The target is the hydrogenase maturation nickel metallochaperone HypA, from unclassified Gemmatimonadota.

Target sequence: MARSVEHHPRAWARLRVDVNCALRRGAWYRAVRLTRDNVTLDVSRERVPVPRRLLQTMFAAPARWSVVPRPSDAVNLPDEWGTRYVVCPGCQGRAPLSGFPQDLPCPHCRGVFTVAWDEHYLKRR

Starting minibinder: QPYEGDRPLTLESVRAHVRKRVADVRANGPTELKRDEVAFSRLQLFRRGASEAEKAELRALLAELN

Backbone model:
Amino acid sequence: MARSVEHHPRAWARLRVDVNCALRRGAWYRAVRLTRDNVTLDVSRERVPVPRRLLQTMFAAPARWSVVPRPSDAVNLPDEWGTRYVVCPGCQGRAPLSGFPQDLPCPHCRGVFTVAWDEHYLKRR
Amino acid sequence: QPYEGDRPLTLESVRAHVRKRVADVRANGPTELKRDEVAFSRLQLFRRGASEAEKAELRALLAELN
């Protein structure tokens, strides 16, 4: 185990680019191992190694909804959700977003989290 | 229930992603990030059980990035 890590007991990572892969846009996954070049994520109890350049990491539990611009290739994303949606920091569930709430309860896990309105997550302009 | 992803991970979707990256490399030059994106997308398809024909097609598309 030449590349095991870290003095920090909890790490989380989210895609920072829109790459065609199995990871959900906006979802924070627990990082179970970090090296210089790779992060191993816990994705529904599967260990998934991901190049570190594709991810942003944080070393505290995520506490804010990711605001995701509606991608053209999403599956099972209702049309009535419009041009953007949110992804829960607690359970990775997708949810609709109406208006500009500061806090939003998750309909899936019942957590209440702030909405990260100040991020420009996956926006390309 | 947490979801593993939110987009198709098929040969067609991987091919489309790779073609988009090839066009970007031609217009704007290669980067390590673009290569990592393509490599990771291919590995995800292999994890889902790509056929030998699908693997061969992806190798050909990846050669276009060089």
């Amino acid at each position: 185990m030449a590349r095991s890590v870290e003095h920090h007991p909890r790490a989380w990572a989210r895609l920072r680019v829109d790459v065609n892969c199995a990871l959900r846009r906006g979802a924070w996954y627990r990082a179970v191992r970090l090296t210089r070049d790779n992060v191993t994520l816990d994705v529904s109890r599967e260990r998934v190694p991901v190049p570190r350049r594709l991810l942003q990491t944080m070393f505290a539990a995520p506490a804010r909804w990711s605001v995701v611009p509606r991608p053209s290739d999403a599956v099972n994303l209702p049309d009535e959700w419009g041009t953007r949606y949110v992804v829960c920091p607690g359970c990775q569930g997708r949810a609709p977003l109406s208006g500009f709430p500061q806090d939003l309860p998750c309909p899936h896990c019942r957590g209440v989290f702030t909405v990260a309105w100040d991020e420009h997550y996956l926006k390309r302009r | 229930q947490p979801y593993e992803g939110d987009r198709p991970l098929t040969l067609e979707s991987v091919r489309a992603h790779v073609r988009k990256r090839v066009a970007d490399v031609r217009a704007n030059g290669p980067t390590e990030l673009k290569r990592d994106e393509v490599a990771f997308s291919r590995l995800q398809l292999f994890r889902r059980g790509a056929s030998e024909a699908e693997k061969a097609e992806l190798r050909a598309l990846l050669a276009e990035l060089n």

Every structure here is generated by a model, and every effect on binding is predicted from those structures, not measured.

## Leu33Gln

Can Leu33Gln be regarded as beneficial for engaging the target? No, it is predicted to be inconsequential.

Leu33, on the binder's third helix, rests against the target's Val17 and Arg53. Glutamine keeps the Val17 contact, lets go of Arg53 and hydrogen bonds to the target's Arg16. Trading some packing for a polar contact may simply come out even. The starting design remains the parent, the sequence on which the next candidate is built.

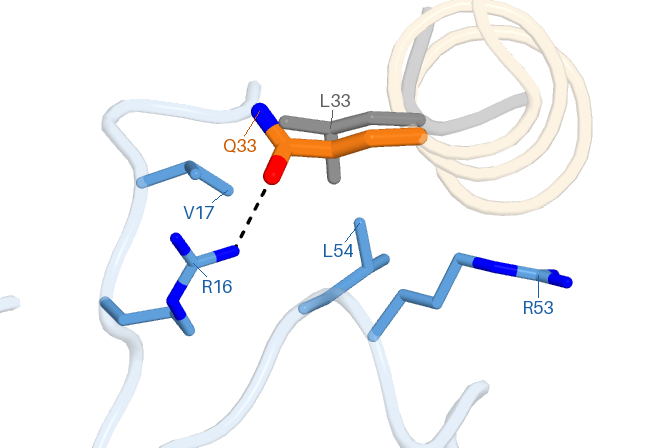
Leu33Gln beside the target's Arg16, Val17 and Arg53, with the old side chain in gray, the new one in orange and target residues in blue. Throughout, dashed lines are the polar contacts of just the one model drawn; the text goes by what most predictions agree on, which may be fewer bonds.

## Phe40Ile

What does Phe40Ile do to the binder's affinity? Predicted affinity decreases.

Further along the third helix, Phe40 spreads its ring across a hydrophobic patch formed by the target's Cys21, Leu23, Val48, Val50, Pro51 and Leu54. The candidate cannot be placed reliably on the target, so its contacts are unknown. A smaller, branched side chain probably cannot cover the same surface.

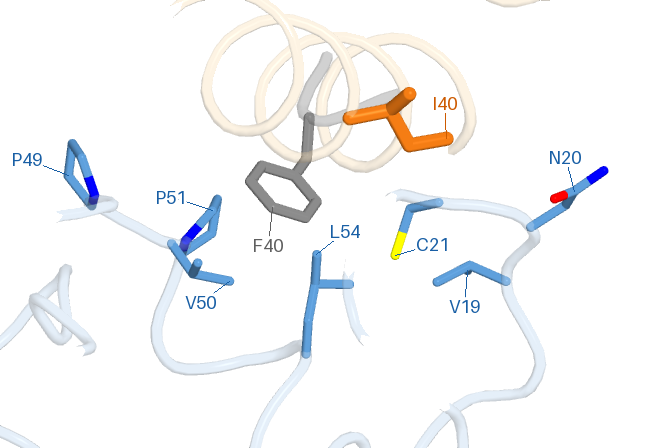
Phe40Ile among the target's Cys21, Val50, Pro51 and Leu54.

## Glu4Gln/Phe40Trp

Good or bad for binding: Glu4Gln/Phe40Trp? Bad, according to the prediction.

Glu4, in the binder's first helix, only grazes the target's Ala22, Arg24 and Ser44, while Phe40 is deeply involved in the interface. That makes an oversized tryptophan the natural suspect. However, there is no trustworthy model of this complex, and neither swap is tested alone.

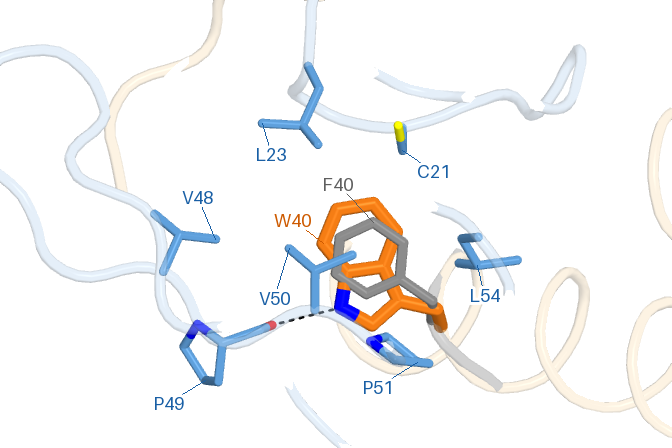
Phe40Trp with the target's Cys21, Leu23, Val48, Val50, Pro51 and Leu54.

## Glu37Met

Suppose Glu37Met is introduced: is binding predicted to drop? No, it is predicted to rise.

Glu37, on the binder's third helix, lies against the target's Val17, Val19 and Leu54, and methionine touches the same residues. The likely difference is chemical. A carboxylate gives up favorable contact with water when it sits among nonpolar groups, whereas methionine offers similar reach and flexibility without the charge. This candidate becomes the parent.

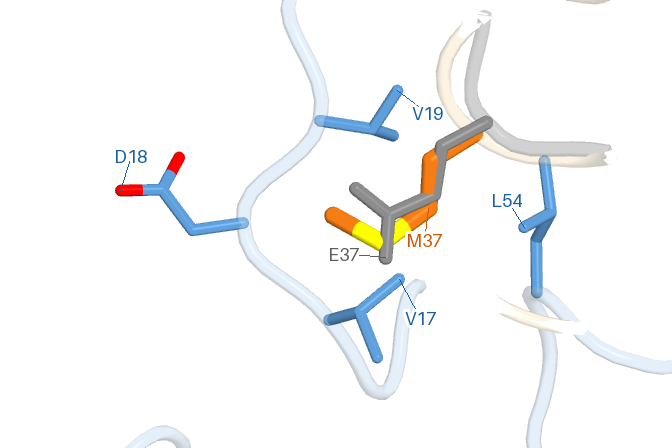
Glu37Met against the target's Val17, Val19 and Leu54.

## Asp6Asn/Met37Val

Is Asp6Asn/Met37Val neutral as far as binding goes? No, it is predicted to be highly detrimental.

In the parent, Asp6 of the first helix forms salt bridges with the target's Arg25 and Arg94. Asparagine removes that charge, and valine may be too short to reach the surface that the binder's Met37 covers. With no dependable structure for the candidate, either swap or both could be responsible.

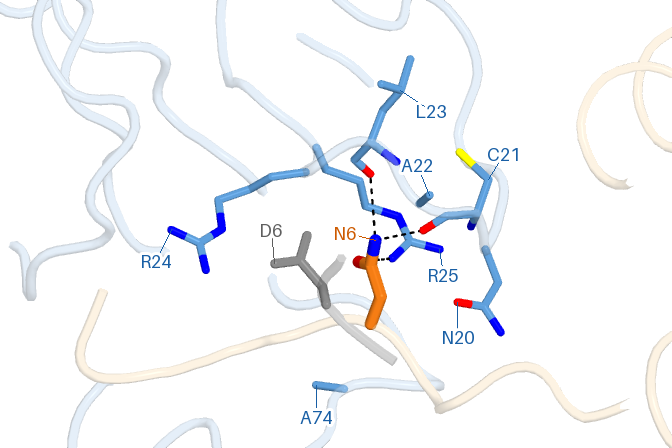
Asp6Asn near the target's Ala22, Arg24 and Arg25.

## Arg7Met

Does Arg7Met help the binder engage its target? No, the computed effect is harmful.

Arg7 sits in the loop after the binder's first helix. It pairs with the target's acidic Asp18 and Asp73 and hydrogen bonds to the backbone of its Val19. Methionine can do neither, which probably outweighs any relief from removing a positive charge near the target's Arg25. The candidate's own placement is too uncertain to confirm this.

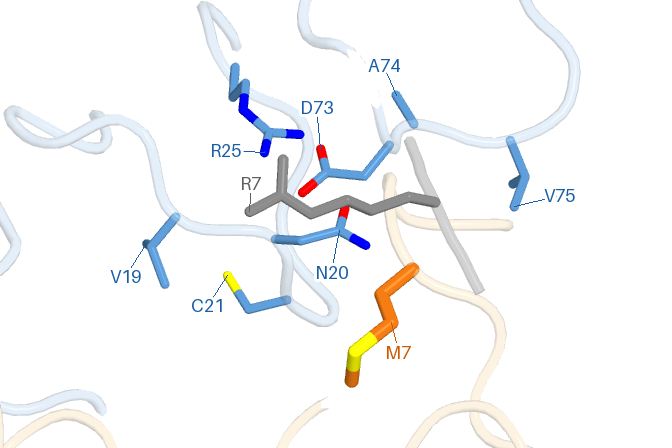
Arg7Met with the target's Val19, Asn20, Arg25 and Asp73.

## Asp6Thr

How does Asp6Thr affect affinity for the target? Modelled affinity goes down.

Threonine preserves the backbone hydrogen bond to the target's Val75, hydrogen bonds to its Arg25 and touches its Leu77. Gone are aspartate's salt bridges to the target's Arg25 and Arg94, and the binder's neighboring Arg7 loses its bond to the target's Val19 backbone. Polarity alone seems a poor substitute for negative charge here.

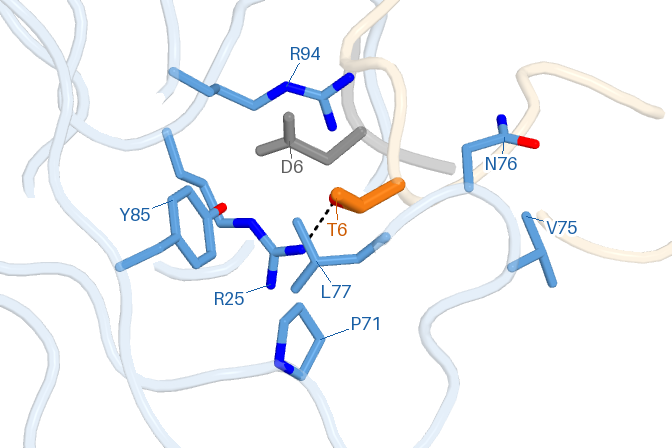
Asp6Thr among the target's Arg25, Val75, Leu77 and Arg94.

## Asp36Ile

Is Asp36Ile good or bad for binding? Very bad, the prediction says.

Asp36, on the binder's third helix, forms a salt bridge with the target's Arg53 while nestling against its Pro51 and Leu54. Isoleucine might look suited to those nonpolar neighbors, but no convincing bound arrangement emerges. The lost charge, the added bulk or both may be to blame.

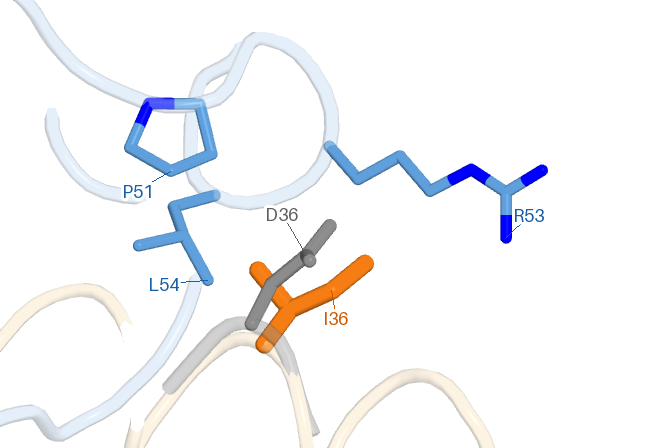
Asp36Ile beside the target's Pro51, Arg53 and Leu54.

## Asp36Leu/Arg47Glu

If Asp36Leu/Arg47Glu goes in, is binding expected to drop? Yes, it is expected to drop sharply.

Like isoleucine, leucine cannot form a salt bridge with the target's Arg53. The binder's Arg47, late in the third helix, has no consistent target contact in the parent, though reversing its charge could still matter. The complex is too uncertain to inspect, but the previous candidate suggests that losing Asp36 could be enough.

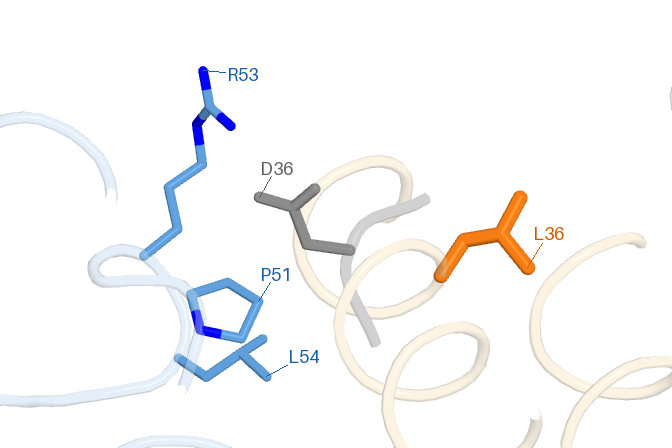
Asp36Leu overlaid on the parent's pose, with the target's Pro51, Arg53 and Leu54.

## Met37Gln

Is Met37Gln a neutral swap for binding? No, it is computed to be detrimental.

Glutamine reaches the target's Val17, Val19 and Leu54 just as methionine does, and even adds a hydrogen bond to the backbone of its Asp18. Together with the earlier glutamate, this suggests that the patch prefers a nonpolar partner. A new hydrogen bond need not repay the cost of pulling an amide out of water.

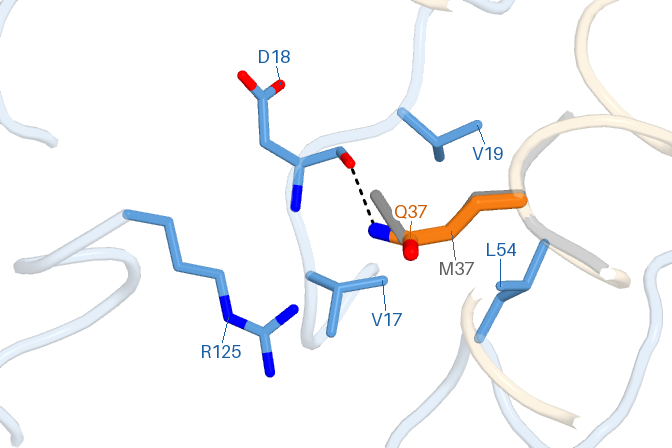
Met37Gln with the target's Val17, Asp18, Val19 and Leu54.

## Phe40Leu

Can Phe40Leu be counted as a benefit to binding? No, it is predicted to do serious harm.

The parent's Phe40 lies on the target's Cys21, Val50, Pro51 and Leu54. Leucine is also hydrophobic, yet the candidate finds no well-defined position on the target. Taken with the isoleucine result, this hints that the site needs the broad, flat shape of the ring as well as its greasiness.

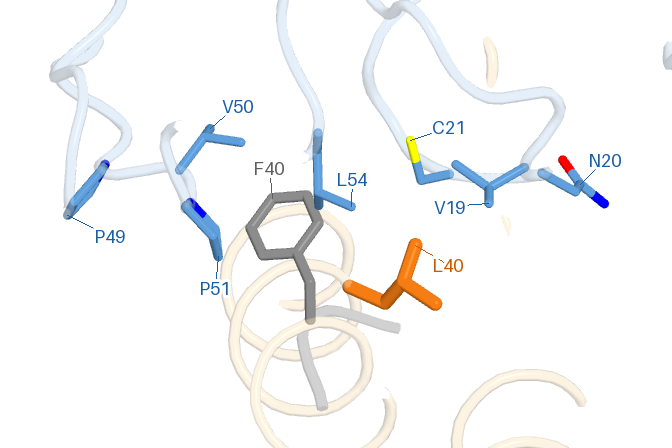
Phe40Leu near the target's Cys21, Val50, Pro51 and Leu54.

## Asp36Tyr

What happens to affinity with Asp36Tyr? Predicted affinity falls steeply.

Tyrosine puts a large, neutral ring where a small acid paired with the target's Arg53, and again the new contacts cannot be read with confidence. Every replacement tried here is both bigger than aspartate and uncharged, so size and charge cannot be separated as causes.

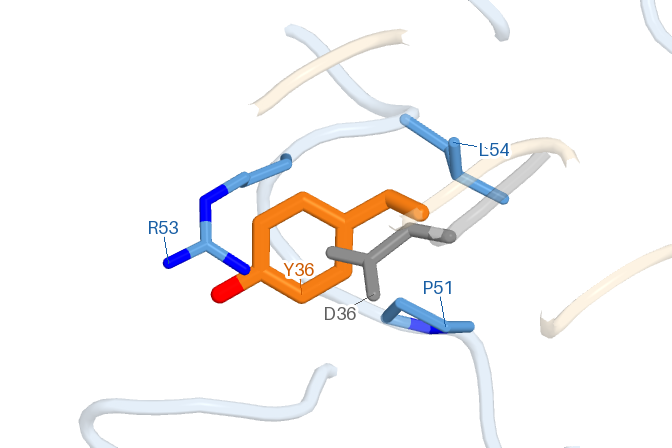
Asp36Tyr superimposed on the parent's pose, beside the target's Pro51, Arg53 and Leu54.

## His17Phe

Good or bad for binding: His17Phe? Good, by the prediction.

His17, on the binder's second helix, leans on the target's Val19 and Asn20. Phenylalanine keeps these partners, and its less polar ring plausibly makes a better cover for the valine. Elsewhere, the binder's Phe40 regains contact with the target's Leu23. This candidate becomes the parent, carrying both Phe17 and Met37.

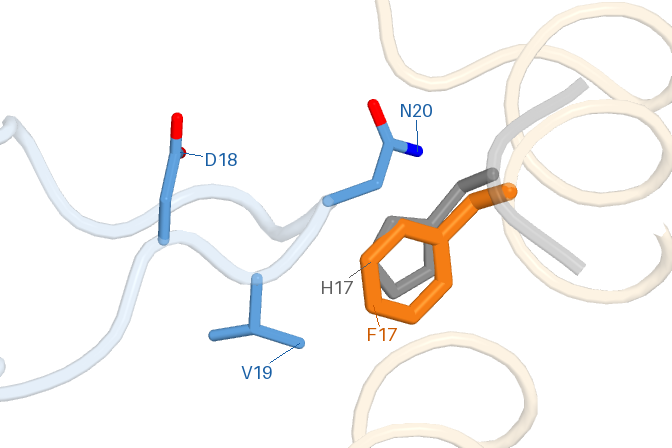
His17Phe next to the target's Asp18, Val19 and Asn20.

## Arg7Tyr

With Arg7Tyr in place, is binding predicted to drop? Yes, it is predicted to weaken.

Tyrosine lies against the target's Asp18, Asn20, Arg25, Pro71 and Asp73. But arginine's salt bridge to that Asp18 becomes an ordinary hydrogen bond, and its bond to the target's Val19 backbone disappears. Even with new salt bridges elsewhere, packing does not seem to replace arginine's charged, hydrogen-donating tip, a reading that also fits the methionine result.

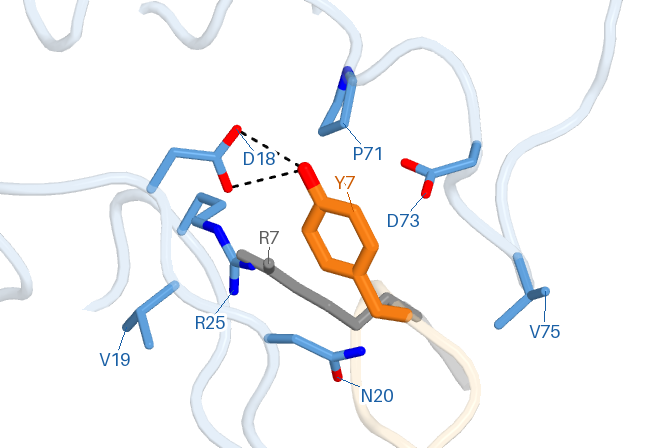
Arg7Tyr among the target's Asp18, Asn20, Arg25, Pro71 and Asp73.

## Phe17Tyr

Does Phe17Tyr leave binding unchanged? No, the modelled effect is detrimental.

The ring still meets the target's Val19 and Asn20, and tyrosine adds a hydrogen bond to the backbone of its Asp18. With histidine and tyrosine both trailing phenylalanine, the position appears to favor a wholly nonpolar ring. The binder's Lys20 also ends up near the target's Arg125, and repulsion between them may contribute.

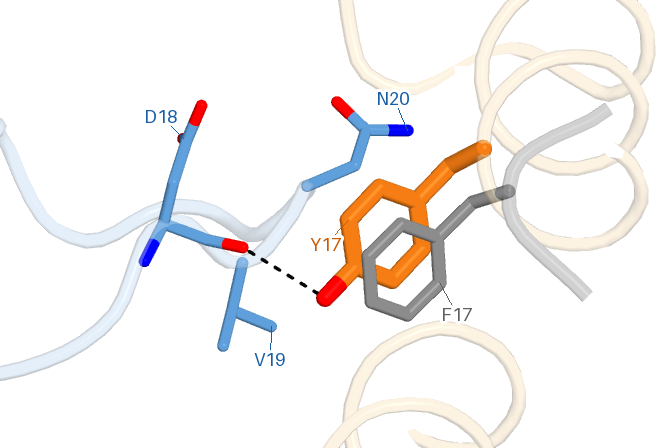
Phe17Tyr alongside the target's Asp18, Val19 and Asn20.

## Ser13Leu

Is Ser13Leu beneficial for engaging the target? No, it is predicted to be strongly detrimental.

In the parent, Ser13 on the second helix hydrogen bonds to the target's Asn20. Leucine's side chain cannot make that bond and needs much more room. Crowding at a close polar contact is a reasonable guess, although the candidate yields no reliable complex to check.

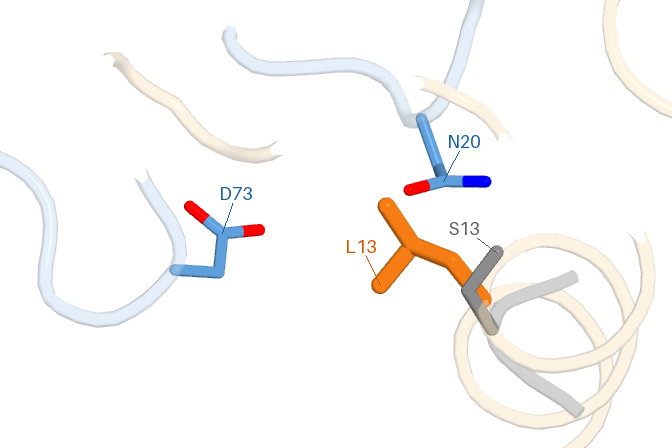
Ser13Leu placed on the parent's pose, with the target's Asn20 and Asp73.

## Met37Phe

What is the effect of Met37Phe on affinity? Computed affinity decreases greatly.

Methionine can bend to fit the target's Val17, Val19 and Leu54, whereas phenylalanine brings a wide, rigid ring. How this candidate would sit is unresolved, but the result suggests that being nonpolar is not enough here, and that shape matters too.

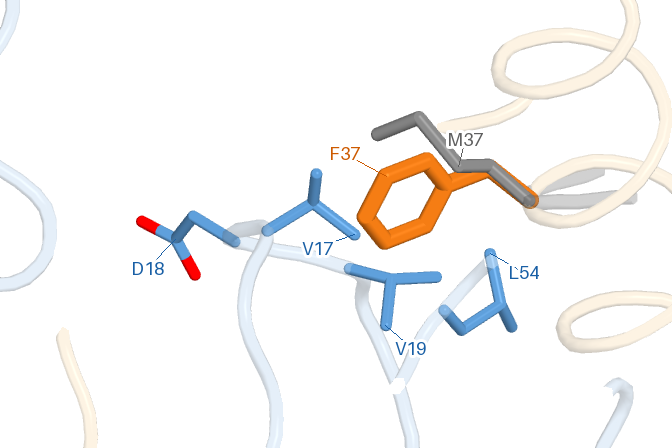
Met37Phe overlaid on the parent's pose, against the target's Val17, Val19 and Leu54.

## Tyr3Phe

Is Tyr3Phe good or bad for binding? Neither, as far as the prediction can tell.

Tyr3, in the parent's first helix, uses its backbone to hydrogen bond with the target's Arg24. Phenylalanine makes no persistent target contact, so neither that bond nor the tyrosine hydroxyl appears to count for much. The parent keeps its tyrosine.

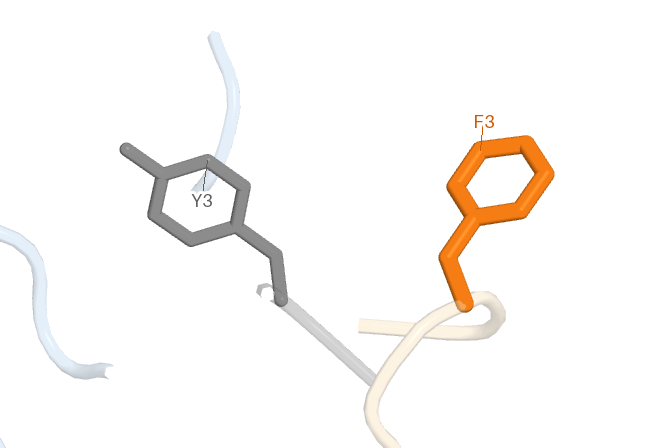
Tyr3Phe with the parent laid onto the candidate's pose and no target residue near enough to draw.

## Arg47Lys/Leu62Ala

Suppose Arg47Lys/Leu62Ala is introduced: is binding predicted to drop? No, it is predicted to rise substantially.

The binder's Arg47 only brushes the target's Glu46 and Pro49, and lysine just skims that glutamate. Position 62, in the binder's fourth helix, has no lasting target contact as either leucine or alanine. Elsewhere, the backbone of the binder's Pro8 gains a hydrogen bond to the target's Asn20, while the binder's Asp6 stops resting against the target's Arg25.

These small shifts do not explain so large a gain, and neither swap can be credited alone. Both are carried forward.

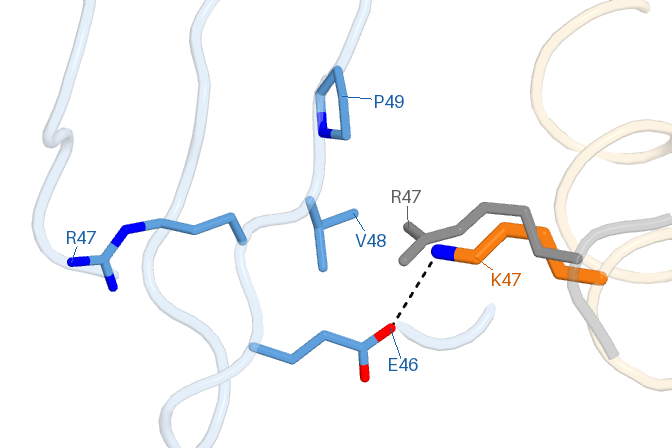
The binder's Arg47Lys near the target's Glu46, Val48 and Pro49.

## What HypA wants from a binder

The best design overall carries His17Phe/Glu37Met/Arg47Lys/Leu62Ala. Its interface is modelled with confidence, and it is predicted to bind far better than the starting design.

Final sequence: QPYEGDRPLTLESVRAFVRKRVADVRANGPTELKRDMVAFSRLQLFKRGASEAEKAELRALAAELN

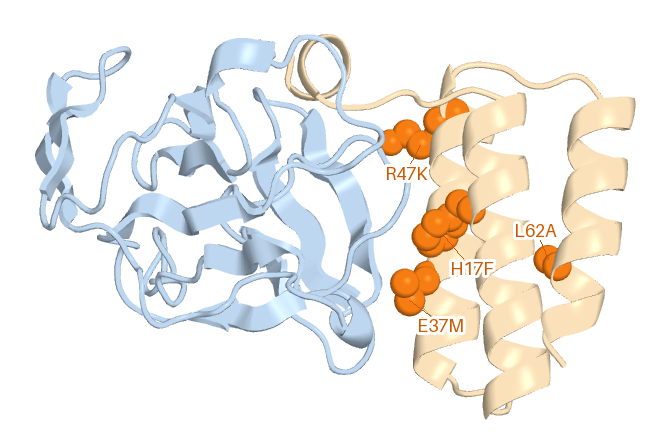
The final complex, with the target in pale blue, the binder in pale orange and side chains that differ from the start as orange spheres.

The predictions favor a hydrophobic center with closely matched shapes. Binder position 40 does best with phenylalanine, spanning the target's patch around Cys21, Val50, Pro51 and Leu54. Position 37 favors slender, flexible methionine against the target's Val17, Val19 and Leu54, and position 17 favors phenylalanine's plain ring over the target's Val19 and Asn20.

Around that center, they favor complementary charges. In the final model, the binder's Asp6 pairs with the target's Arg24 and Arg94, its Arg7 with the target's Asp18, and its Asp36 with the target's Arg53. Arg7 also hydrogen bonds to the target's backbone, while the binder's small, polar Ser13 bonds to the target's Asn20. Binder positions 3 and 33 tolerate the swaps tried, and Lys47 and Ala62 are best kept together, since their predicted benefit is unexplained.

The predictions argue against uncharged residues at binder positions 6, 7 and 36, a bulky nonpolar side chain at 13, a rigid ring at 37 and smaller aliphatic side chains at 40. They also discourage polar groups at 17 and 37, even when those groups add a hydrogen bond.